The target is a YHS domain-containing protein from Tepidamorphus gemmatus.

Target sequence: MVKIVSSWGRRSLGAILLTLAMAFAPATAQPVVTDAVTGFAIFGYDPVAYFADGQPREGRDYEADWAGVTWRFANDGNRQAFLEAPTVYAPLFGGYCAVALARGYAAEGDPNFWIIYRNRLVLFHTEANRQLFTTDPDTFLAQAAQTSASIFRH

Starting minibinder sequence: QLSEEEQELEDLFISEEEMKELAKRYKERMKQMVADGADEEEVEEPIERYERNMERFAQRYEEEVAEAEAKRKAKQ

Computed backbone of the complex, before any changes:
Amino acid sequence: MVKIVSSWGRRSLGAILLTLAMAFAPATAQPVVTDAVTGFAIFGYDPVAYFADGQPREGRDYEADWAGVTWRFANDGNRQAFLEAPTVYAPLFGGYCAVALARGYAAEGDPNFWIIYRNRLVLFHTEANRQLFTTDPDTFLAQAAQTSASIFRH
Amino acid sequence: QLSEEEQELEDLFISEEEMKELAKRYKERMKQMVADGADEEEVEEPIERYERNMERFAQRYEEEVAEAEAKRKAKQ
Repeated sequence: MVKIVSSWGRRSLGAILLTLAMAFAPATAQPVVTDAVTGFAIFGYDPVAYFADGQPREGRDYEADWAGVTWRFANDGNRQAFLEAPTVYAPLFGGYCAVALARGYAAEGDPNFWIIYRNRLVLFHTEANRQLFTTDPDTFLAQAAQTSASIFRH
Repeated sequence: QLSEEEQELEDLFISEEEMKELAKRYKERMKQMVADGADEEEVEEPIERYERNMERFAQRYEEEVAEAEAKRKAKQ
């Protein structure tokens, strides 16, 4: 049984060796929400734009592969920022709704229902869940982390 | 002293210091784009916007810590 204390639950084997481009050996970790039609992470929304622009923005022709999926960005600067620190900009729990996870199940986060909490992007399935989260964020996050470990990292 | 669960939760978050460093690097990359031929006016607004948002999130971070501490105390 792997201890939950990690460099954030997505810590890997340090397989940056030759497989840096496909550094997926460490990433049997958090699955990422994807658009079922396009395969883009978080429905093709730019994860950096939430920080840089303070709002969701759809990605354009700037792309990068990370965590087994393709991410899109509104511009090349955001793409490069992401590649430098993907674990900072990627949403917690791969973009699954933190409130649903706290309740014990997985629901896709919607890119338009979001919060930056303690400098981390958190997505939610509905506006109501986003509002509920604000009543006790730390409790929801702790519960979500437990569910995420149980459901996704069998 | 933080419990193991509290420490694991804190490990999810990104410190203000780390975010300041990333903001600095974002600014440097955008300035490099100007040096490589991009119009300076096309990068100035994005840089100012990023800095403004980081300041907003830093203020919010302090409030979030205070609120979390208050709730933790109320449960004890």

Every structure and binding outcome described here was predicted by computation, and none was measured.

Trial 1 applied E18L+L22M+M30Q+A68L to the starting binder, the first incumbent. Its Leu22 rested on target Ala85 and Val88, while the other three residues only grazed the target. By the model, the variant was far less likely to bind, and it was dropped. The pose shifted, Met22 kept only the Val88 contact, and binder Arg25 and Phe57 lost target Glu84 and Phe51, respectively. The shift may explain the setback, but no single swap could be blamed.

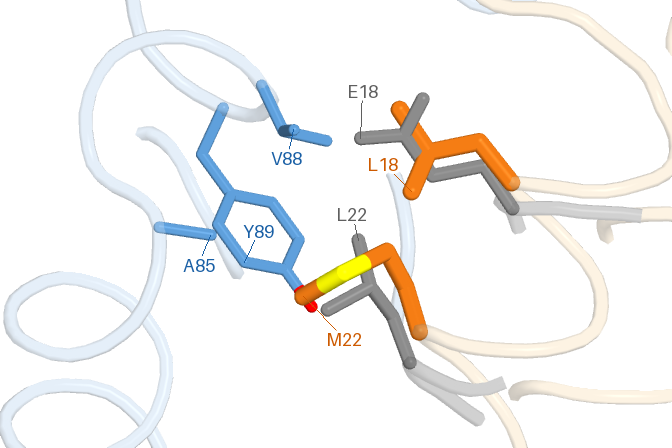
L22M and E18L near target Ala85, Val88 and Tyr89, with old side chains in gray, new ones in orange and target residues in blue. Dashes in these pictures mark polar contacts in a single prediction; only those that persist from model to model count as bonds in the text.

Trial 2 made E16P in the binder's second helix, where Glu16 lightly brushed target Asn119. The model judged this design more likely to bind, and it became the incumbent. Pro16 made equally little contact, although binder Met19 gained packing against target Val88. Proline restricts the backbone and often suits the start of a helix, so it may have steadied the exit from the preceding interface loop.

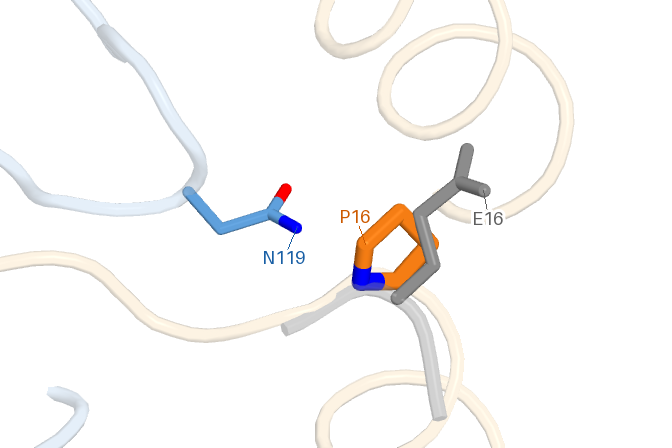
E16P beside target Asn119.

Trial 3 tried E64K in the third helix. Binder Glu64 had packed against target Tyr117 and Arg118 and hydrogen-bonded to the Arg118 backbone. Predicted binding became far less likely, so the incumbent stood. Lys64 kept only Tyr117, binder Val65 lost Arg118, and binder Lys75 lost its links to target Asp136 and Thr139. Replacing a hydrogen-bond acceptor with a positive charge beside an arginine probably loosened this end of the helix.

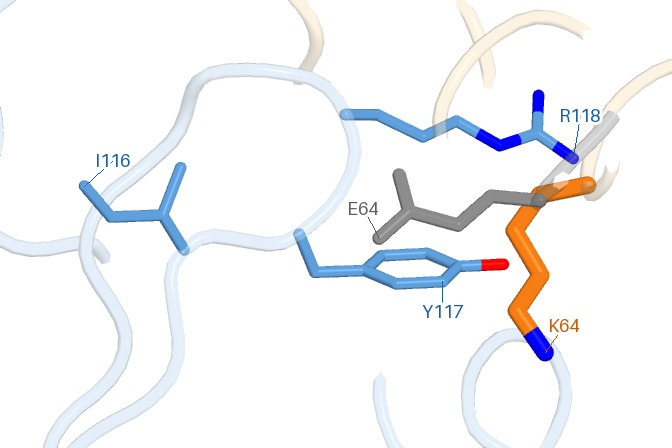
E64K with target Ile116, Tyr117 and Arg118.

Trial 4 made R25K in the second helix, where the incumbent's Arg25 only skimmed target Glu84. The modelled likelihood of binding was about the same, and the swap was not kept. Lys25 packed against Glu84 and formed a salt bridge with it, while binder Glu64 lost its packing on target Arg118. The added charge pair apparently brought little net benefit.

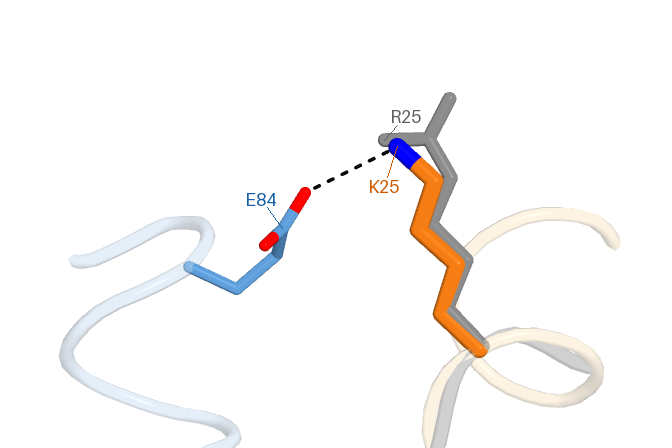
R25K opposite target Glu84.

Trial 5 combined F13M+M30L+F57R+Y61W. Phe13, in the binder's loop, had nestled against target Tyr117, Arg118 and Leu141. Binder Met30 had touched target Gly77, Phe57 had covered target Phe51 and Ile116, and Tyr61 had leaned on target Arg118. The combination was far less likely to bind, by the model, and was set aside. Met13 and Trp61 each packed only on Arg118, Arg57 only on Ile116, and Leu30 scarcely reached Gly77. Thinner hydrophobic packing at positions 13 and 57 was a plausible cause, though the swaps were not separated.

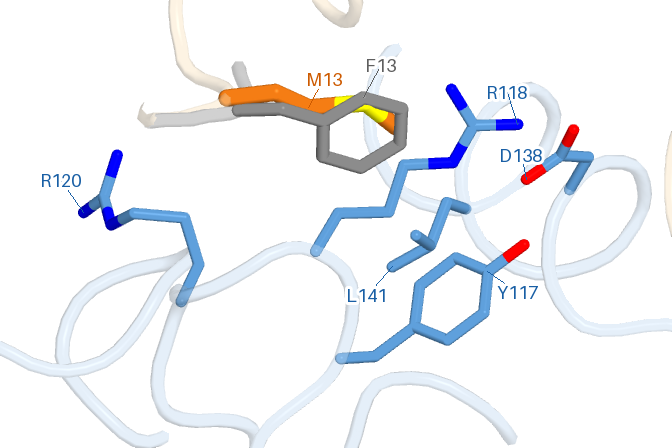
F13M among target Tyr117, Arg118, Arg120, Asp138 and Leu141.

Trial 6 tested M19L+R49F+F57L+E64R. Binder Met19 had touched target Phe51, Val88 and Asn119, and Arg49 had formed a salt bridge with target Asp53. Binder Phe57 lay on target Phe51 and Ile116, and Glu64 on target Tyr117 and Arg118. The model made this variant much less likely to bind, leaving the incumbent in place. Phe49 lay along target Ala52, Asp53 and Gly54 but could form no salt bridge. Leu19 lost Val88, Leu57 lost Phe51 and Arg64 lost Arg118. The charge reversal at position 64 echoed trial 3 and might have been enough by itself.

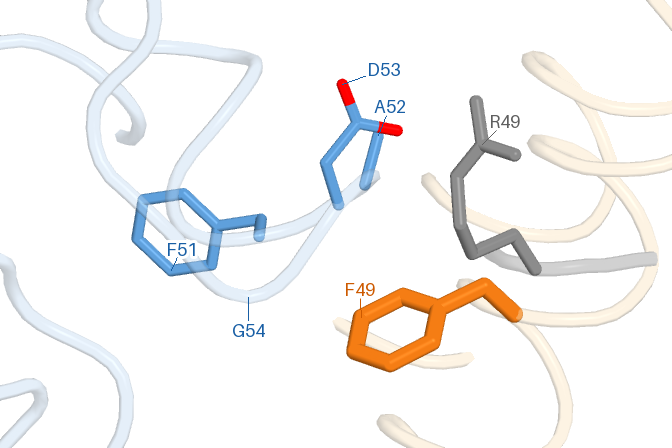
R49F near target Phe51, Ala52, Asp53 and Gly54.

Trial 7 introduced L12Y+Y26H+F57Y+E64K. Binder Leu12 had rested on target Leu92, and Tyr26 had touched target Ala81 and hydrogen-bonded to Asn78. Binder Phe57 and Glu64 held the contacts just described. Binding was predicted to be far less likely, and none of the swaps was kept. Tyr12 additionally reached target Phe93 and Ala145, His26 retained the Asn78 bond, and Tyr57 added a hydrogen bond to the backbone of target Tyr50. However, Lys64 lacked the bond to target Arg118, and binder Val65 and Lys75 let go as in trial 3. The extra contacts seemed unable to offset E64K.

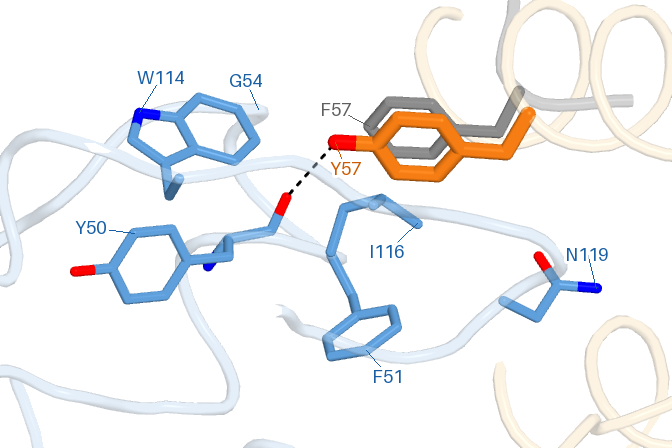
F57Y with target Tyr50, Phe51, Trp114 and Ile116.

Trial 8 made K75R near the binder's C terminus, where Lys75 had a salt bridge to target Asp136 and a hydrogen bond to Thr139. The variant was about as likely to bind as the incumbent, by the model, and was not adopted. Arg75 reproduced both interactions, suggesting that either long, positive side chain could serve.

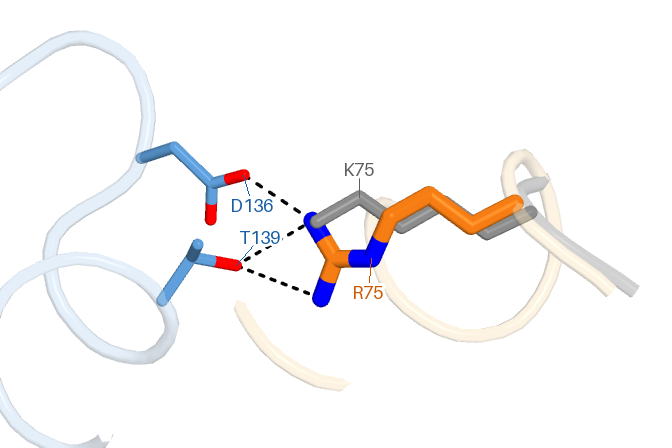
K75R beside target Asp136 and Thr139.

Trial 9 combined F13D+R29N+Y50W+N53H. Binder Phe13 had packed against target Tyr117, Arg118 and Leu141, and Arg29 had paired with target Glu84. Binder Tyr50 and Asn53 had both hydrogen-bonded to the backbone of target Ala52, with Tyr50 also bonding to target Tyr89. The model found binding far less likely, and the variant was discarded. It could not be placed reliably on the target, so there were no new contacts to interpret. Putting a charge into a hydrophobic patch while disturbing several polar links may have been too much at once.

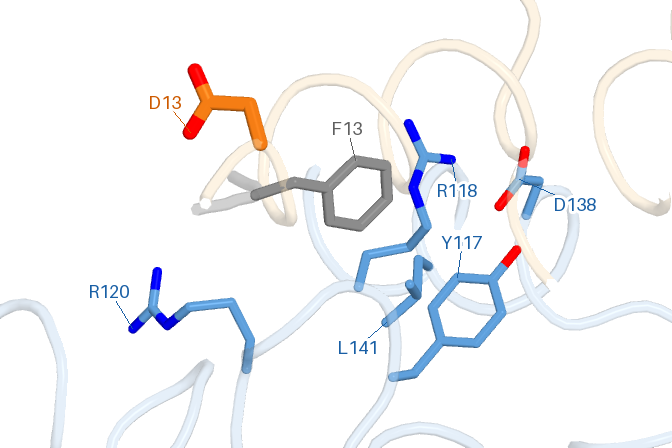
F13D, with the variant laid onto the incumbent's pose, near target Tyr117, Arg118 and Leu141.

Trial 10 used L22A to shorten a second-helix side chain that had touched target Ala85 and Val88. The predicted chance of binding hardly moved, and the incumbent stayed. Ala22 only grazed target Val88 and Tyr89. Elsewhere, binder Tyr26 gained target Ala52, while binder Met54 lost target Phe51. The leucine's bulk appeared dispensable.

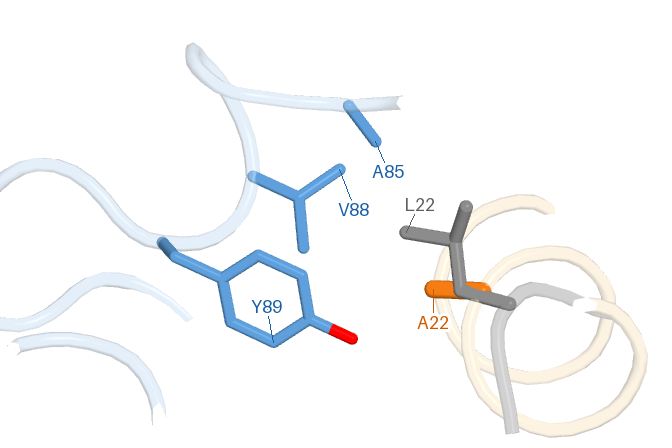
L22A facing target Ala85, Val88 and Tyr89.

Trial 11 made F13V+I14M+M54W+R56A. Binder Phe13 had occupied its patch of target Tyr117, Arg118 and Leu141, while Ile14 packed against target Val88 and Arg120 and made backbone hydrogen bonds to Arg118 and Asn119. Binder Met54 had touched target Phe51, and Arg56 had no lasting partner. By the model, this design was far less likely to bind, and it went no further. Met14 preserved the backbone bonds, but Val13 reached only Arg118, neither Trp54 nor Ala56 held the target, and binder Glu10 lost its salt bridge. The smaller side chain at position 13 was a likely contributor.

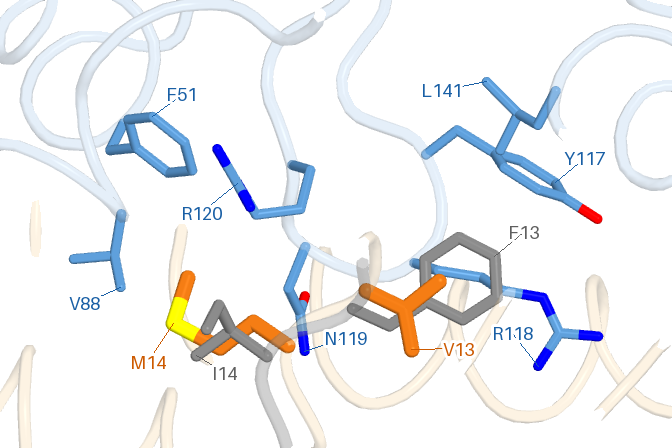
I14M and F13V with target Val88, Tyr117, Arg118, Asn119, Arg120 and Leu141.

Trial 12 tested F57I, changing the third-helix residue that covered target Phe51 and Ile116. The model saw essentially no change in the likelihood of binding, so the swap was left out. Ile57 kept both partners, which suggested that this site could be filled by a hydrophobic side chain without an aromatic ring.

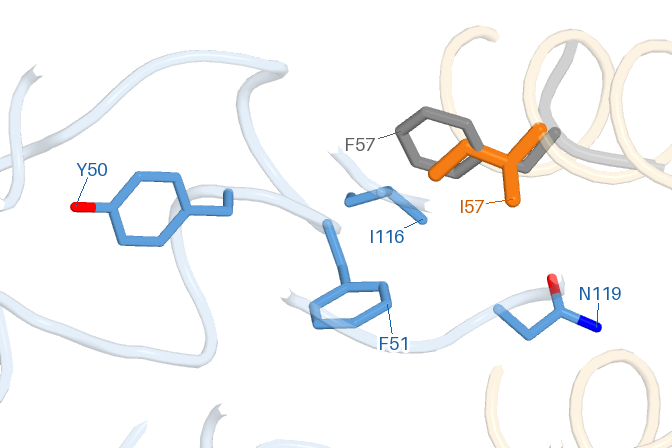
F57I against target Tyr50, Phe51, Ile116 and Asn119.

Trial 13 made E10D in the first helix, where binder Glu10 formed a salt bridge with target Arg118. Binding remained about equally likely in the prediction, and the incumbent was retained. The shorter Asp10 scarcely reached Arg118 and lost the bridge, so that charge pair probably contributed little.

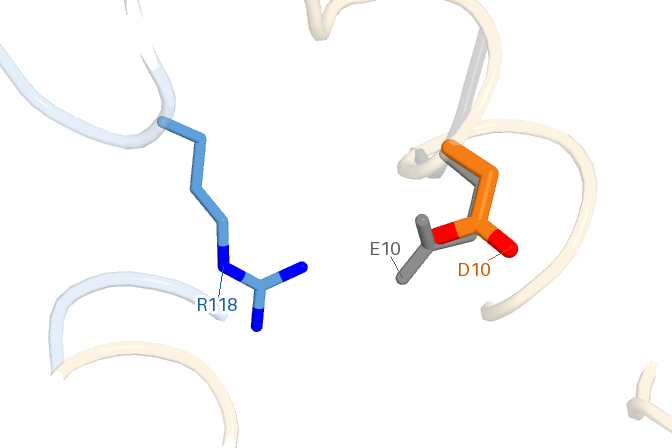
E10D next to target Arg118.

Trial 14 tried K71V in the third helix, where binder Lys71 hydrogen-bonded to the backbone of target Thr135. The variant was neither clearly more nor less likely to bind, by the model, and was not carried forward. Val71 made only glancing contact with target Thr135 and Asp136. The lost bond, made by a flexible side chain near the chain's end, seemed expendable.

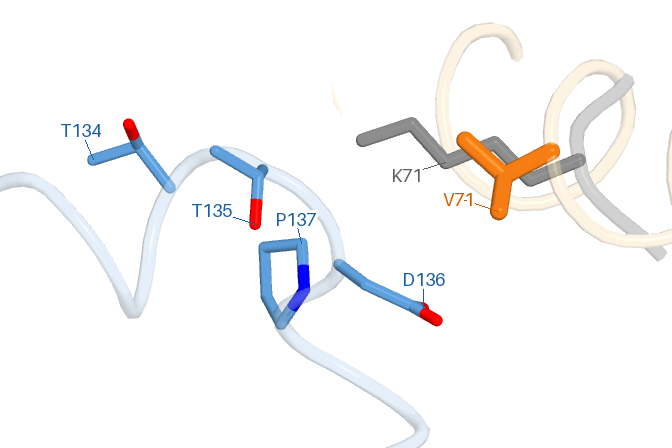
K71V near target Thr134, Thr135, Asp136 and Pro137.

Trial 15 combined S15A+Y61R+E64S+A68G. Binder Tyr61 and Glu64 had both engaged target Arg118, whereas Ser15 and Ala68 touched the target only lightly. The modelled likelihood of binding fell sharply, and the incumbent held. Arg61 brought a positive charge close to Arg118, Ser64 merely brushed target Tyr117, Ala15 changed little and Gly68 had no stable contact. Binder Val65 and Lys75 again lost their partners. Charge repulsion, the missing Glu64 bond and glycine's tendency to weaken helices could all have contributed.

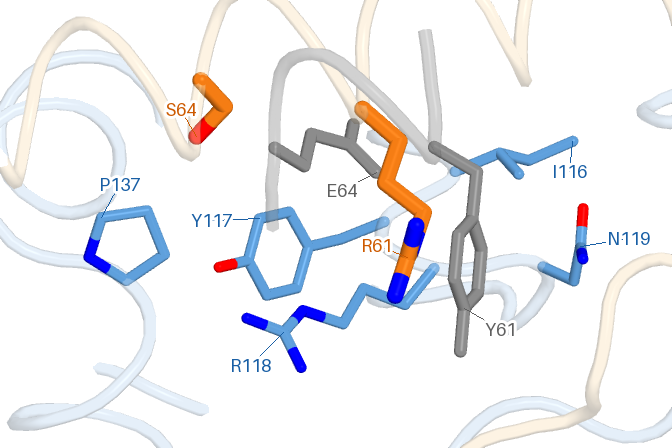
E64S and Y61R with target Ile116, Tyr117, Arg118 and Asn119.

Trial 16 made the single swap F13N, replacing the binder ring that lay against target Tyr117, Arg118 and Leu141. This design was far less likely to bind, by the model, and was rejected. Asn13 retained only Arg118, and binder Glu10 and Val65 both lost their hold on that arginine. Since losing the Glu10 bridge had been tolerated in trial 13, the likelier cause was that a small polar amide could not replace the ring's hydrophobic packing.

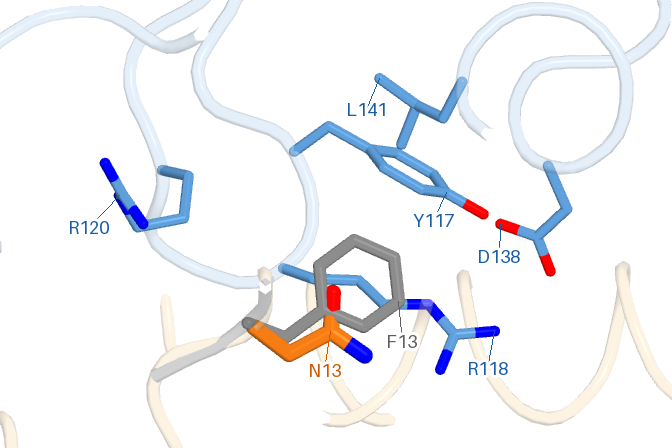
F13N amid target Tyr117, Arg118, Arg120, Asp138 and Leu141.

Trial 17 applied E10Q+F13W+Y61D+E64Y to four binder residues that all contacted target Arg118, with Phe13 also touching target Tyr117 and Leu141. The model rated binding much less likely, and the incumbent was unchanged. Gln10 had no stable partner, and Trp13 met target Arg118 and Asp138 but left Tyr117 and Leu141. Asp61 took over the hydrogen bond to the Arg118 backbone, while Tyr64 lay against target Tyr117, Thr134 and Pro137. Binder Met54 and Phe57 both lost target Phe51. The bulkier side chains may have disturbed the wider fit, though no swap was isolated.

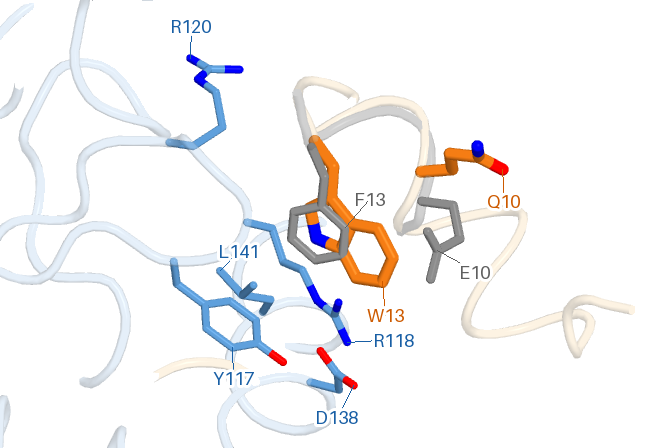
F13W and E10Q around target Tyr117, Arg118, Asp138 and Leu141.

Trial 18 combined L12M+L22A+Y26W+F57M. Binder Leu12 had touched target Leu92, and Leu22 had touched target Ala85 and Val88. Binder Tyr26 had engaged target Asn78 and Ala81, and Phe57 had covered target Phe51 and Ile116. By the model, the variant was more likely to bind, and it became the incumbent. Met12 and Met57 kept their predecessors' contacts, while Ala22 barely reached the target. Trp26 preserved the Asn78 hydrogen bond and packed against both Ala52 and Ala81 of the target. Binder Met19, Arg29 and Met30 gained target Tyr89, Gly77 and Asn75, respectively. A larger ring one turn from a smaller side chain may have seated the second helix more snugly. L22A alone had been neutral, however, and the gain could be assigned only to the set.

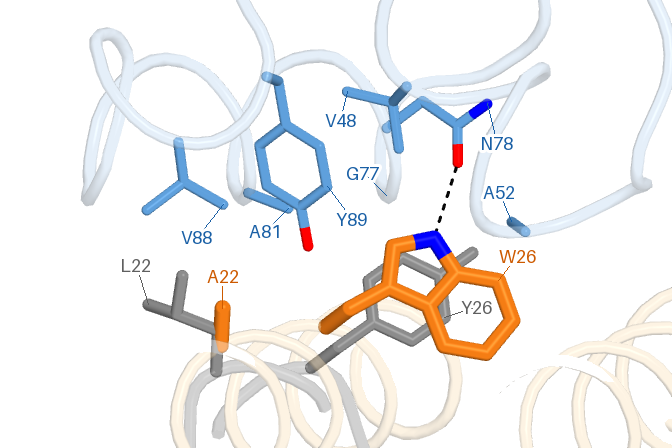
Y26W and L22A with target Ala52, Asn78, Ala81, Val88 and Tyr89.

The best design overall came from trial 18 and carried L12M+E16P+L22A+Y26W+F57M. Its interface was confidently predicted, and by the model it was far more likely to bind than the starting design.

Final sequence: QLSEEEQELEDMFISPEEMKEAAKRWKERMKQMVADGADEEEVEEPIERYERNMERMAQRYEEEVAEAEAKRKAKQ

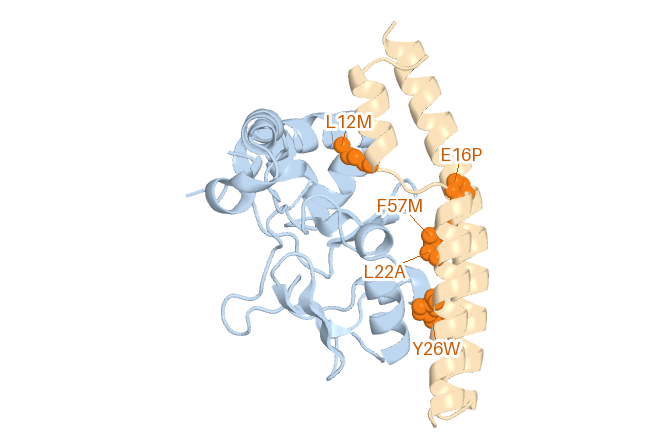
The whole final complex, with the target in pale blue, the binder in pale orange and side chains that differ from the start as orange spheres.

Taken together, the predictions favored a binder that gripped the target's Tyr117 to Arg120 segment with both its loop and its third helix. Single swaps gave the clearest support to binder Phe13, whose hydrophobic ring spanned target Tyr117, Arg118 and Leu141, and to binder Glu64, whose carboxylate accepted a hydrogen bond from the Arg118 backbone. Every variant that changed either residue fared far worse, although only F13N and E64K were tested alone. The backbone bonds of binder Met12 and Ile14 and the packing of Tyr61 and Val65 completed this grip.

On the neighboring surface, the favored design set hydrophobic side chains at binder positions 19 and 57 against target Phe51, with phenylalanine, isoleucine or methionine accommodated at 57. It also had a large ring at position 26 that could hydrogen-bond to target Asn78, a small residue at 22 and proline at 16. Binder Arg29, Arg49, Tyr50 and Asn53 supplied polar links to target Glu84, Asp53, Tyr89 and the Ala52 backbone, respectively, though their individual worth was untested. Binder positions 10, 25, 71 and 75 each tolerated the one single swap tried there. The predictions argued most directly against a small polar residue at 13 or a positive charge at 64, and more tentatively against a positive charge at 61 or any change that left target Phe51 less well covered.